Target: hemerythrin-like domain-containing protein from Alphaproteobacteria.

Target sequence: MDNAGEFNPIEPIPHDLLREPLIWFFAEHYRHRDVCARLSDLSRSIVFDDVALRDVYVFLDRDLPLHVIDEEDDLFPLLRRRCEPDDQIEKVLGMLSAEHANDMMDATAVKALVARALAEQSGLASFAEARSTIEPFCQQQKRHIAMENAVVLPIARHRLNELDLISLGQRLAARRGLGDPFKDAP

Starting nanobody (VHH), numbered sequentially along the chain: EVQLVESGGGVVQPGGSLRLSCAASGFTIEDYPMYWYRQAAGIERELIAAIYFDVLTRYVDSVKGRFTISRDNSENTMYLQMNSLRAEDTGLYYCATLEEVDYEGIPDYWGQGTLVTVSS

A model of the two together, with the target as the first chain:
């Protein structure tokens, strides 16, 4: 059952946007930046906000790992197949893949703080290590996303053909248990 | 509060060299993509070089092998080393950045520009 609009501020991306998978990736990166902004605010507040804490926890626990898989299993392999040496894509993808591993470890630490805040019914600022854990994570995510938006997605826009993009959208949908965005468009 | 100030432009003969600087304030350049744009008379500004964090530099074909973008994070300054200058390199050179990289990727922040004239 869907929540009331104001109780689900980290909105899922519309299914039909998967017909435009590169725009879908930009939209997912926007959601991620929004989560980081919320985490930063929560890390500076002693006020317990159950809804906000649960929303960021769910994103970190579910949406973030799926996004890493979207890139590692779908987007990056397509780029390796389509790009030319002058694109320098292997250097960029290698760095981003290494960052994904570190980011998942750091996300685990952030999730633990959020889970503790929920269990103790406390604001994150009540914990001495909250800002020193959360701020570096958010800053790293901002830089990671900026590299993907500035380099990876524009190269994908240039290099991937129409069939690649259809396949990408279909795989993203299938990973989420959704129907084929190209077959049953309303 | 964000400011970008270019310097180092001047007049040089073909085959000569210049080094442009872009001093940044109000933000930390290592956290953002940084760009050099060039504008010749009667033409739209064109991206000529980009530096993406500490990972990647990119150039348009017309300057590859002749221009090198770099930065000094301790001085919060970006550079463009321009070698083997040609008459067609004449123009106003801008450094630029953007606060948030979106689909369009168009810089939000620009310097005033520094003039480079390559003449024989």

All structures and effects below were computed predictions, and none was confirmed by experiment.

## T57S and Y103W

Variant T57S/Y103W was predicted to bind about as well as the starting design, which remained the template. In CDR3, W103 kept the tyrosine's contacts with target I23, F26 and R157 and added L22, but lost the side-chain hydrogen bond to R157. The extra nonpolar contact may have offset that loss. Binder position 57 only grazed target Q88 with either residue.

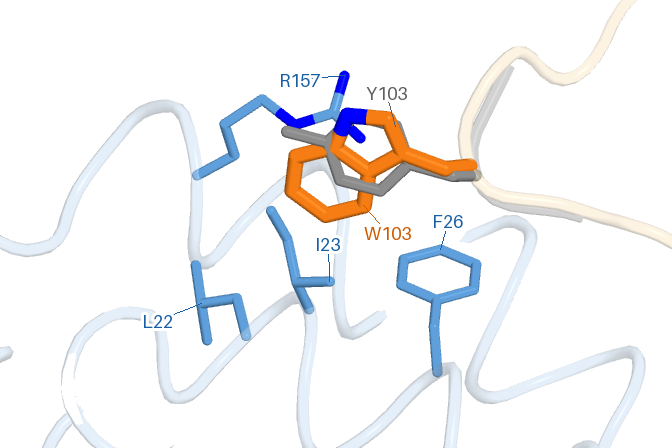
Y103W beside target L22, I23, F26 and R157, with the old side chain gray, the new one orange and target residues blue. Here and below, any dashes link polar atoms that lie close in one sampled model; the discussion ignores those that don't recur across predictions.

## Y32F and F53Y

The binder with Y32F and F53Y was expected to bind far less avidly than the template. Binder Y32 had hydrogen-bonded to target K142, and F53 had rested against target R143, A146 and M147. The mutant could not be placed reliably on the target. Removing one hydroxyl or adding another at a largely nonpolar contact could each have been responsible.

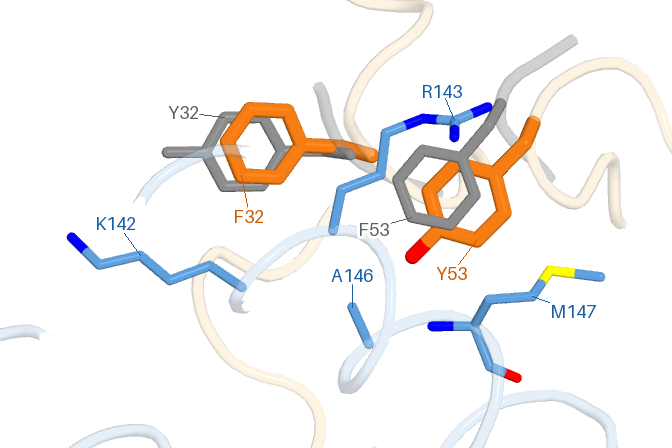
Y32F and F53Y with target K142, R143, A146 and M147.

## V101Y

Against the template, V101Y lost on predicted binding. This CDR3 residue still touched target N149 and A150, but its backbone hydrogen bond to N149 disappeared. The larger ring may have kept the loop from sitting close to the target helix.

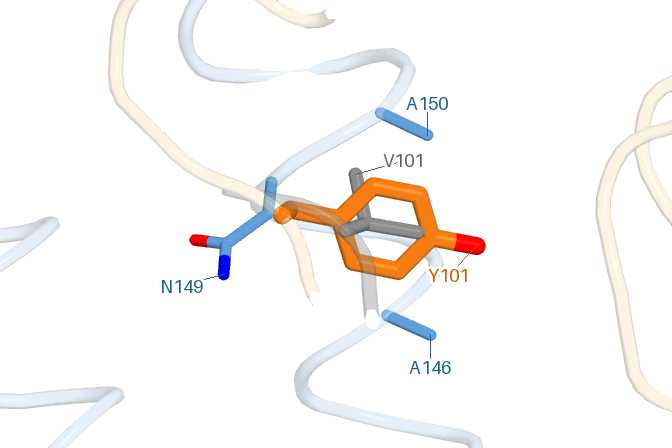
V101Y with target A146, N149 and A150.

## F53W

The F53W variant showed essentially unchanged predicted binding and was not kept. The larger CDR2 ring held on to target A146 and M147 and traded R143 for A150, while binder L56 lost contact with target Q88. This patch apparently had room for a bigger aromatic group without rewarding it.

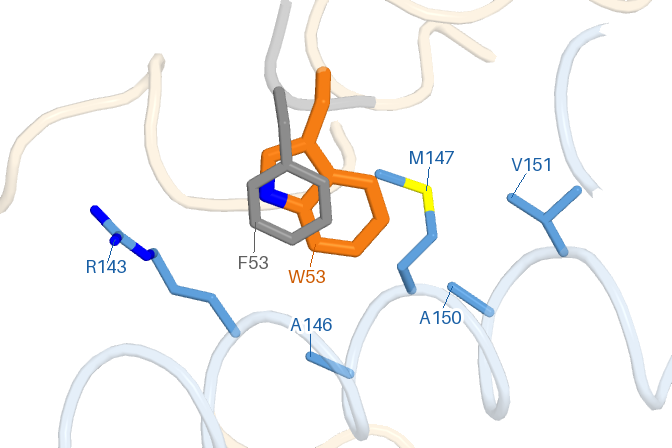
F53W with target R143, A146, M147, A150 and V151.

## E100Y

E100Y was computed to be favorable for binding, and the mutant became the template. The CDR3 glutamate had engaged only target R33, through packing and a salt bridge. Tyrosine lay against target Y30, R33 and I145 and hydrogen-bonded to N149 and the backbone of Y30. Binder E99 took over the salt bridge to R33, and binder Y32 gained packing against target K142. The ring probably helped by covering more surface while its neighbor preserved the charge pair.

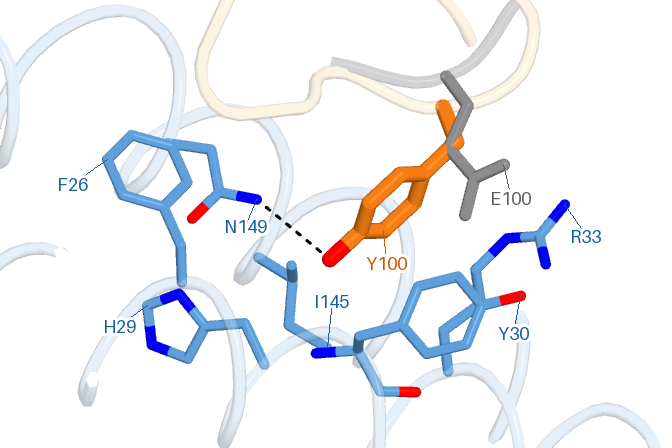
E100Y with target F26, H29, Y30, R33, I145 and N149.

## Y32E and E99Q

In the model, Y32E with E99Q left the binder far worse at binding the target. In CDR1, E32 made no lasting contact, despite carrying a charge opposite to that of target K142. Neutral Q99 could not keep the salt bridge to target R33, and binder Y100 lost contact with target I145. The shares of the two mutations could not be separated.

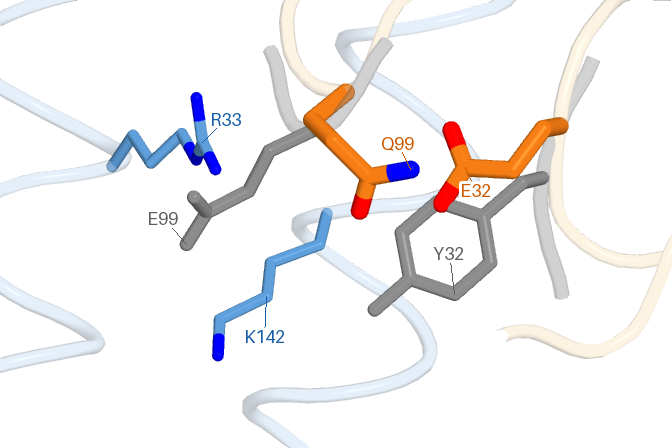
Y32E and E99Q with target R33 and K142.

## E99D

Variant E99D behaved in the prediction much like the template, which stayed in place. The shorter acid still formed the salt bridge with target R33, suggesting that either length could serve. Binder Y100 lost its contact with target I145 at no evident cost.

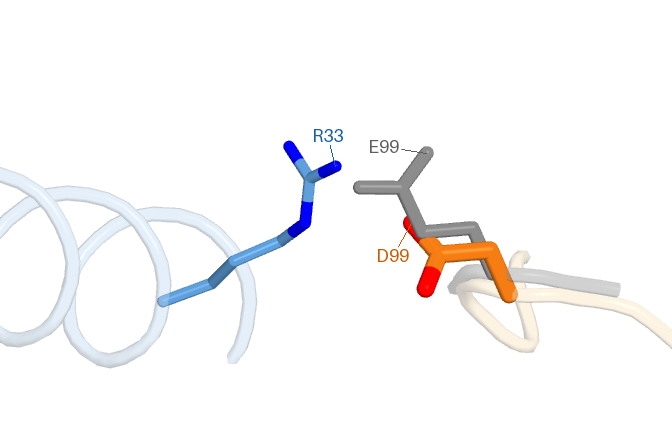
E99D with target R33.

## L98E and Y100E

The binder with L98E and Y100E was predicted to bind less avidly than the template. Position 98 had no stable target contact before or after. E100 reclaimed the salt bridge to target R33 from binder E99, but gave up the tyrosine's contacts with target Y30, I145 and N149. Since this reversed E100Y, it was the likelier cause.

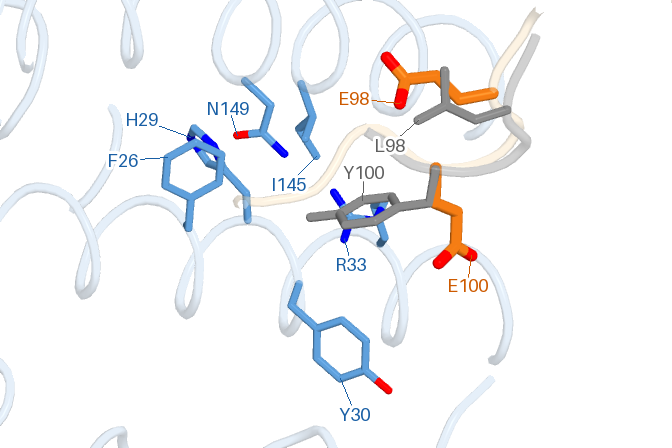
L98E and Y100E with target F26, H29, Y30, R33, I145 and N149.

## D31L

Against the template, D31L roughly tied on modelled binding and was not carried forward. Both side chains only brushed target Q139, which may explain why this CDR1 position tolerated an acid and a hydrophobe alike. Binder Y100 again lost contact with target I145.

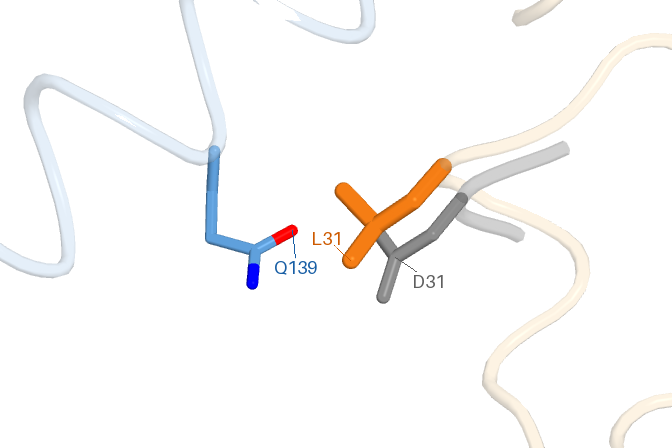
D31L with target Q139.

## R58K and Y100D

The R58K/Y100D variant showed reduced predicted binding. CDR2 position 58 had only glancing target contacts with either basic residue. D100 touched just target R33, while binder E99 lost its salt bridge to that residue and binder Y32 let go of target K142. The contacts pointed toward Y100D, though this mutant alone could not establish that.

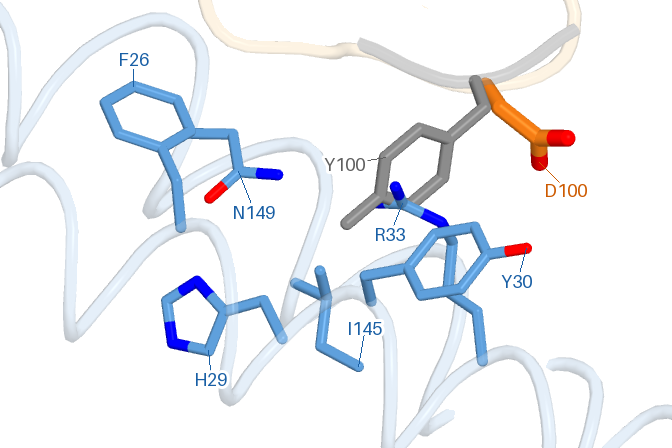
Y100D from the double mutant, with target F26, H29, Y30, R33, I145 and N149.

## Y100D

Y100D alone was also computed to be unfavorable. The same contacts vanished at binder positions 32, 99 and 100, so the decline did not require R58K. Aspartate was probably too short and polar to cover target Y30 and I145, and it formed no salt bridge with R33 in return.

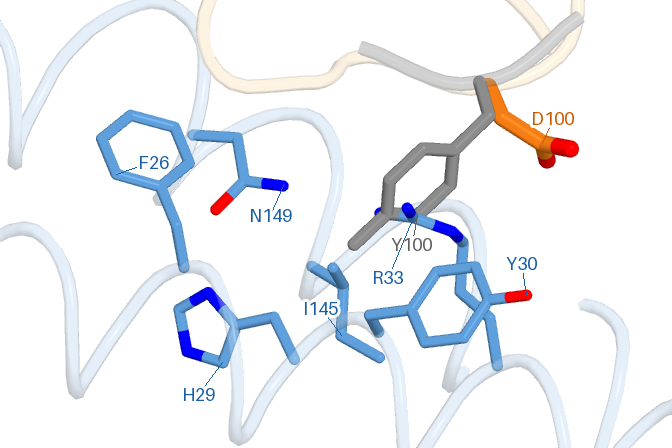
Y100D with target F26, H29, Y30, R33, I145 and N149.

## F53L and R58K

In the model, F53L with R58K appeared to make the binder far worse at binding. In this template F53 lay against target R143 and A146, whereas leucine contacted M147. Binder D31 and P33 gained contacts with target R143 and A150, respectively, but binder Y32 and Y100 lost theirs with target K142 and I145. K58 stayed peripheral, so the missing ring was the more plausible cause, although it was not isolated here.

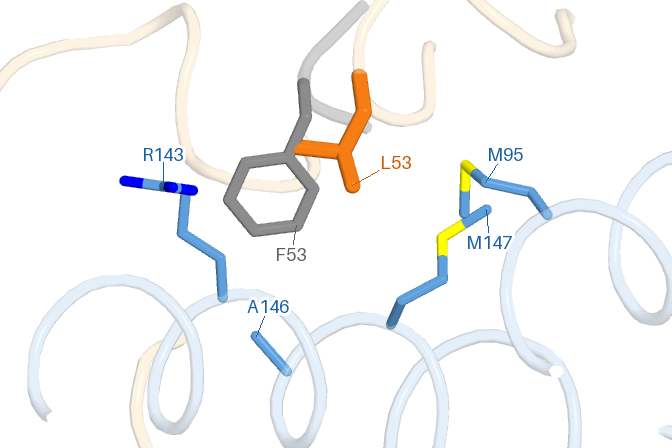
F53L with target M95, R143, A146 and M147.

## Y100W

Variant Y100W was predicted to be about equivalent to the template, so tyrosine stayed. Tryptophan covered target Y30, R33 and I145 and added H29, and binder D31 gained a hydrogen bond to target Q139. The tyrosine's hydrogen bonds and binder E99's salt bridge were lost. Set beside the glutamate and aspartate mutants, this suggested that broad aromatic packing was the main need at position 100.

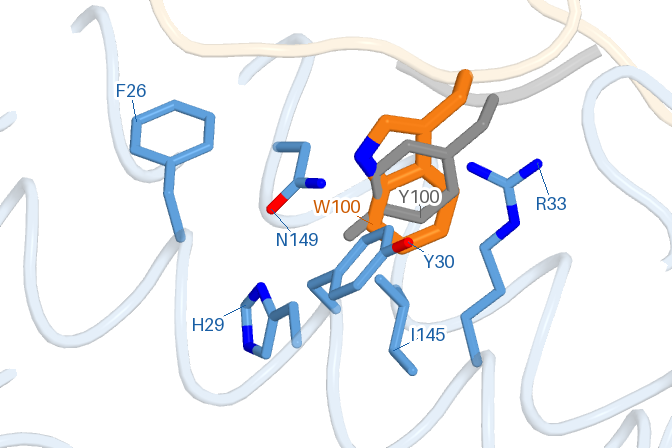
Y100W with target F26, H29, Y30, R33, I145 and N149.

## Y35V

The binder with Y35V was expected to bind less avidly than the template. Y35 had only skimmed target A150, yet with valine that touch was gone and the binder shifted. Binder Y52 and F53 lost contact with target A150 and A146, respectively, and binder Y32 moved its hydrogen bond from target K142 to Q139. New contacts from binder D31 and L98 did not compensate. Y35 may have supported the neighboring interface residues.

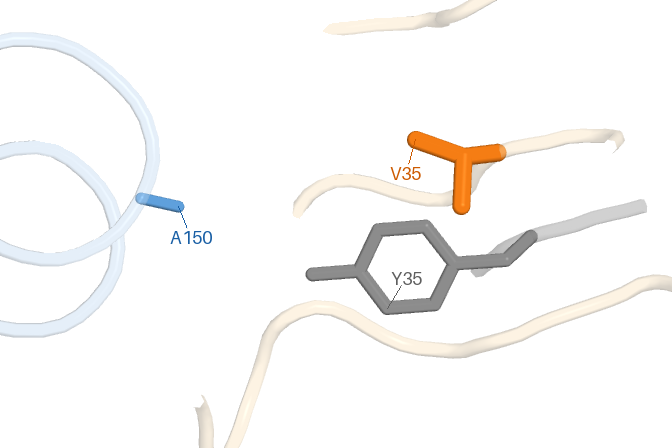
Y35V with target A150.

## Y103E and G105N

Against the template, Y103E with G105N won on predicted binding, and both were carried forward. E103 gave up target I23 but stayed against F26 and R157, forming a salt bridge with the arginine. N105 lightly touched target A150, where glycine had made no stable contact. Binder Y32's packing on target K142 and binder E99's salt bridge were lost. The new charge pair plausibly explained the gain, but replacing a flexible glycine could also have steadied CDR3, and neither mutation was tested alone.

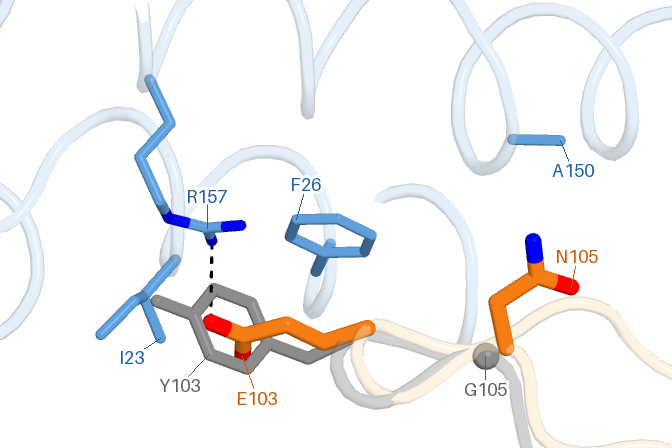
Y103E and G105N with target I23, F26, A150 and R157.

## T28D

The T28D variant showed about the same computed binding and was not kept. Neither residue at this CDR1 position held a target contact, so the added charge presumably had no partner.

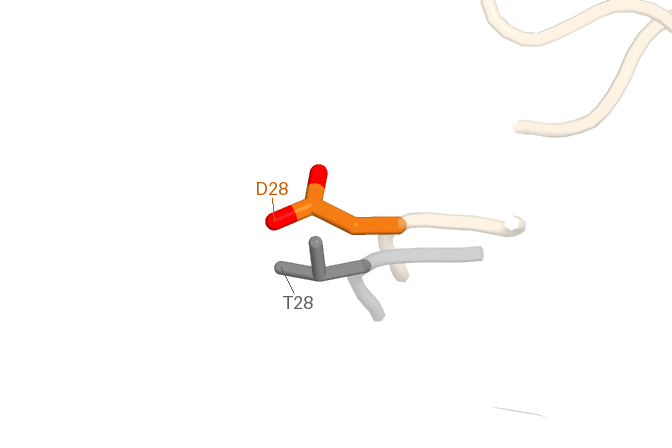
T28D, with no target residue near enough to be drawn.

## F53V

F53V was predicted to be strongly unfavorable. Phenylalanine had spanned target R143, A146 and M147, while valine reached only R143. Nearby binder V55 also lost its backbone hydrogen bond to target K91 and its packing against M95 and M147. The ring therefore seemed to hold this stretch of CDR2 against the target.

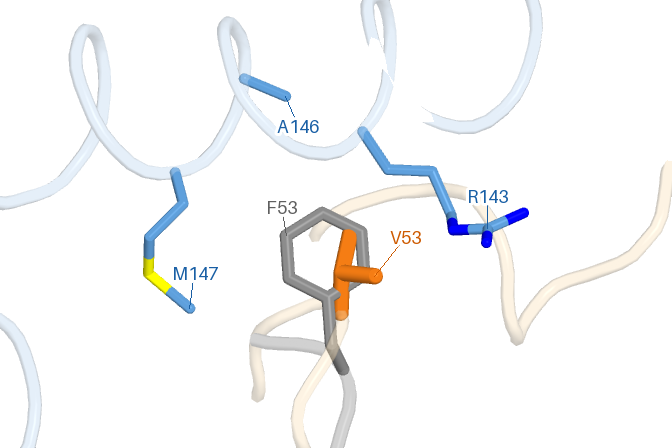
F53V with target R143, A146 and M147.

## P33I

In the model, P33I left the binder better at binding the target, and it was kept. Proline had made only faint contact with target A146, whereas isoleucine packed against it. Binder D54 also gained a salt bridge to target R143. The larger hydrophobic side chain probably filled space beside the small alanine, though freeing the CDR1 backbone from proline may have contributed.

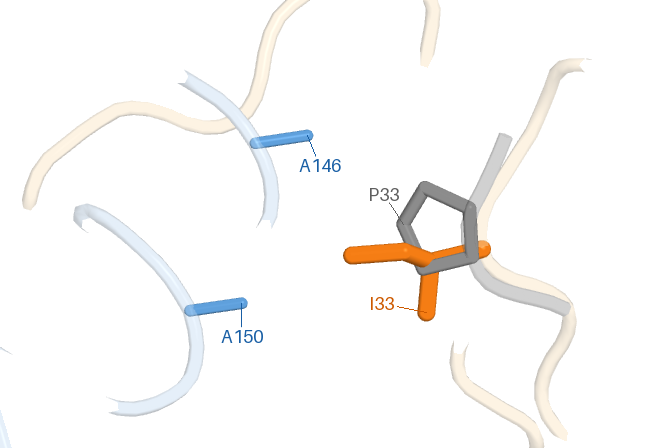
P33I with target A146 and A150.

## The resulting design

The best design carried P33I, E100Y, Y103E and G105N, and its predicted binding was far better than that of the start, with a confidently modelled interface.

Final sequence: EVQLVESGGGVVQPGGSLRLSCAASGFTIEDYIMYWYRQAAGIERELIAAIYFDVLTRYVDSVKGRFTISRDNSENTMYLQMNSLRAEDTGLYYCATLEYVDEENIPDYWGQGTLVTVSS

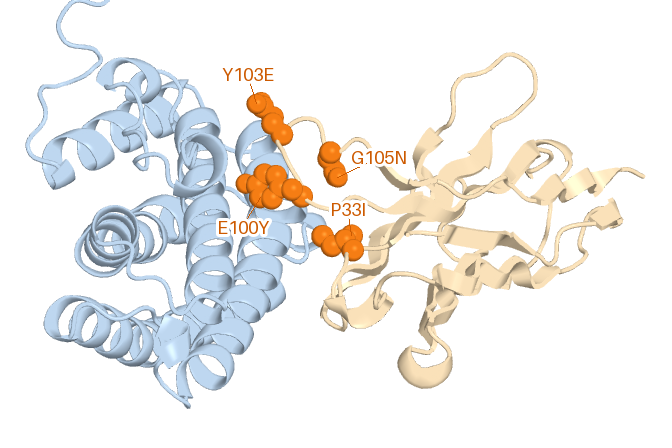
The final complex, with the target pale blue, the binder pale orange and side chains that differ from the start as orange spheres.

The predictions favored a nonpolar core over target A146, M147, A150 and V151, formed by binder I33, Y52, F53, V55 and V101, with backbone hydrogen bonds from V55 and V101 to target K91 and N149. Binder position 53 did best with phenylalanine or tryptophan, and position 33 preferred isoleucine to proline. Position 100 called for tyrosine or tryptophan across target Y30, R33 and I145. Around this core, binder acids paired with target arginines: D54 with R143, E99 or D99 with R33, and E103, introduced together with N105, with R157.

The predictions argued against valine at binder positions 35 and 53, acids at 100 and tyrosine at 101. They also strongly disfavored the pairs Y32F/F53Y, Y32E/E99Q and F53L/R58K, which left Y32 safest unchanged, although its role was never isolated. The mutations tried at the outlying positions 28 and 31 offered no predicted gain.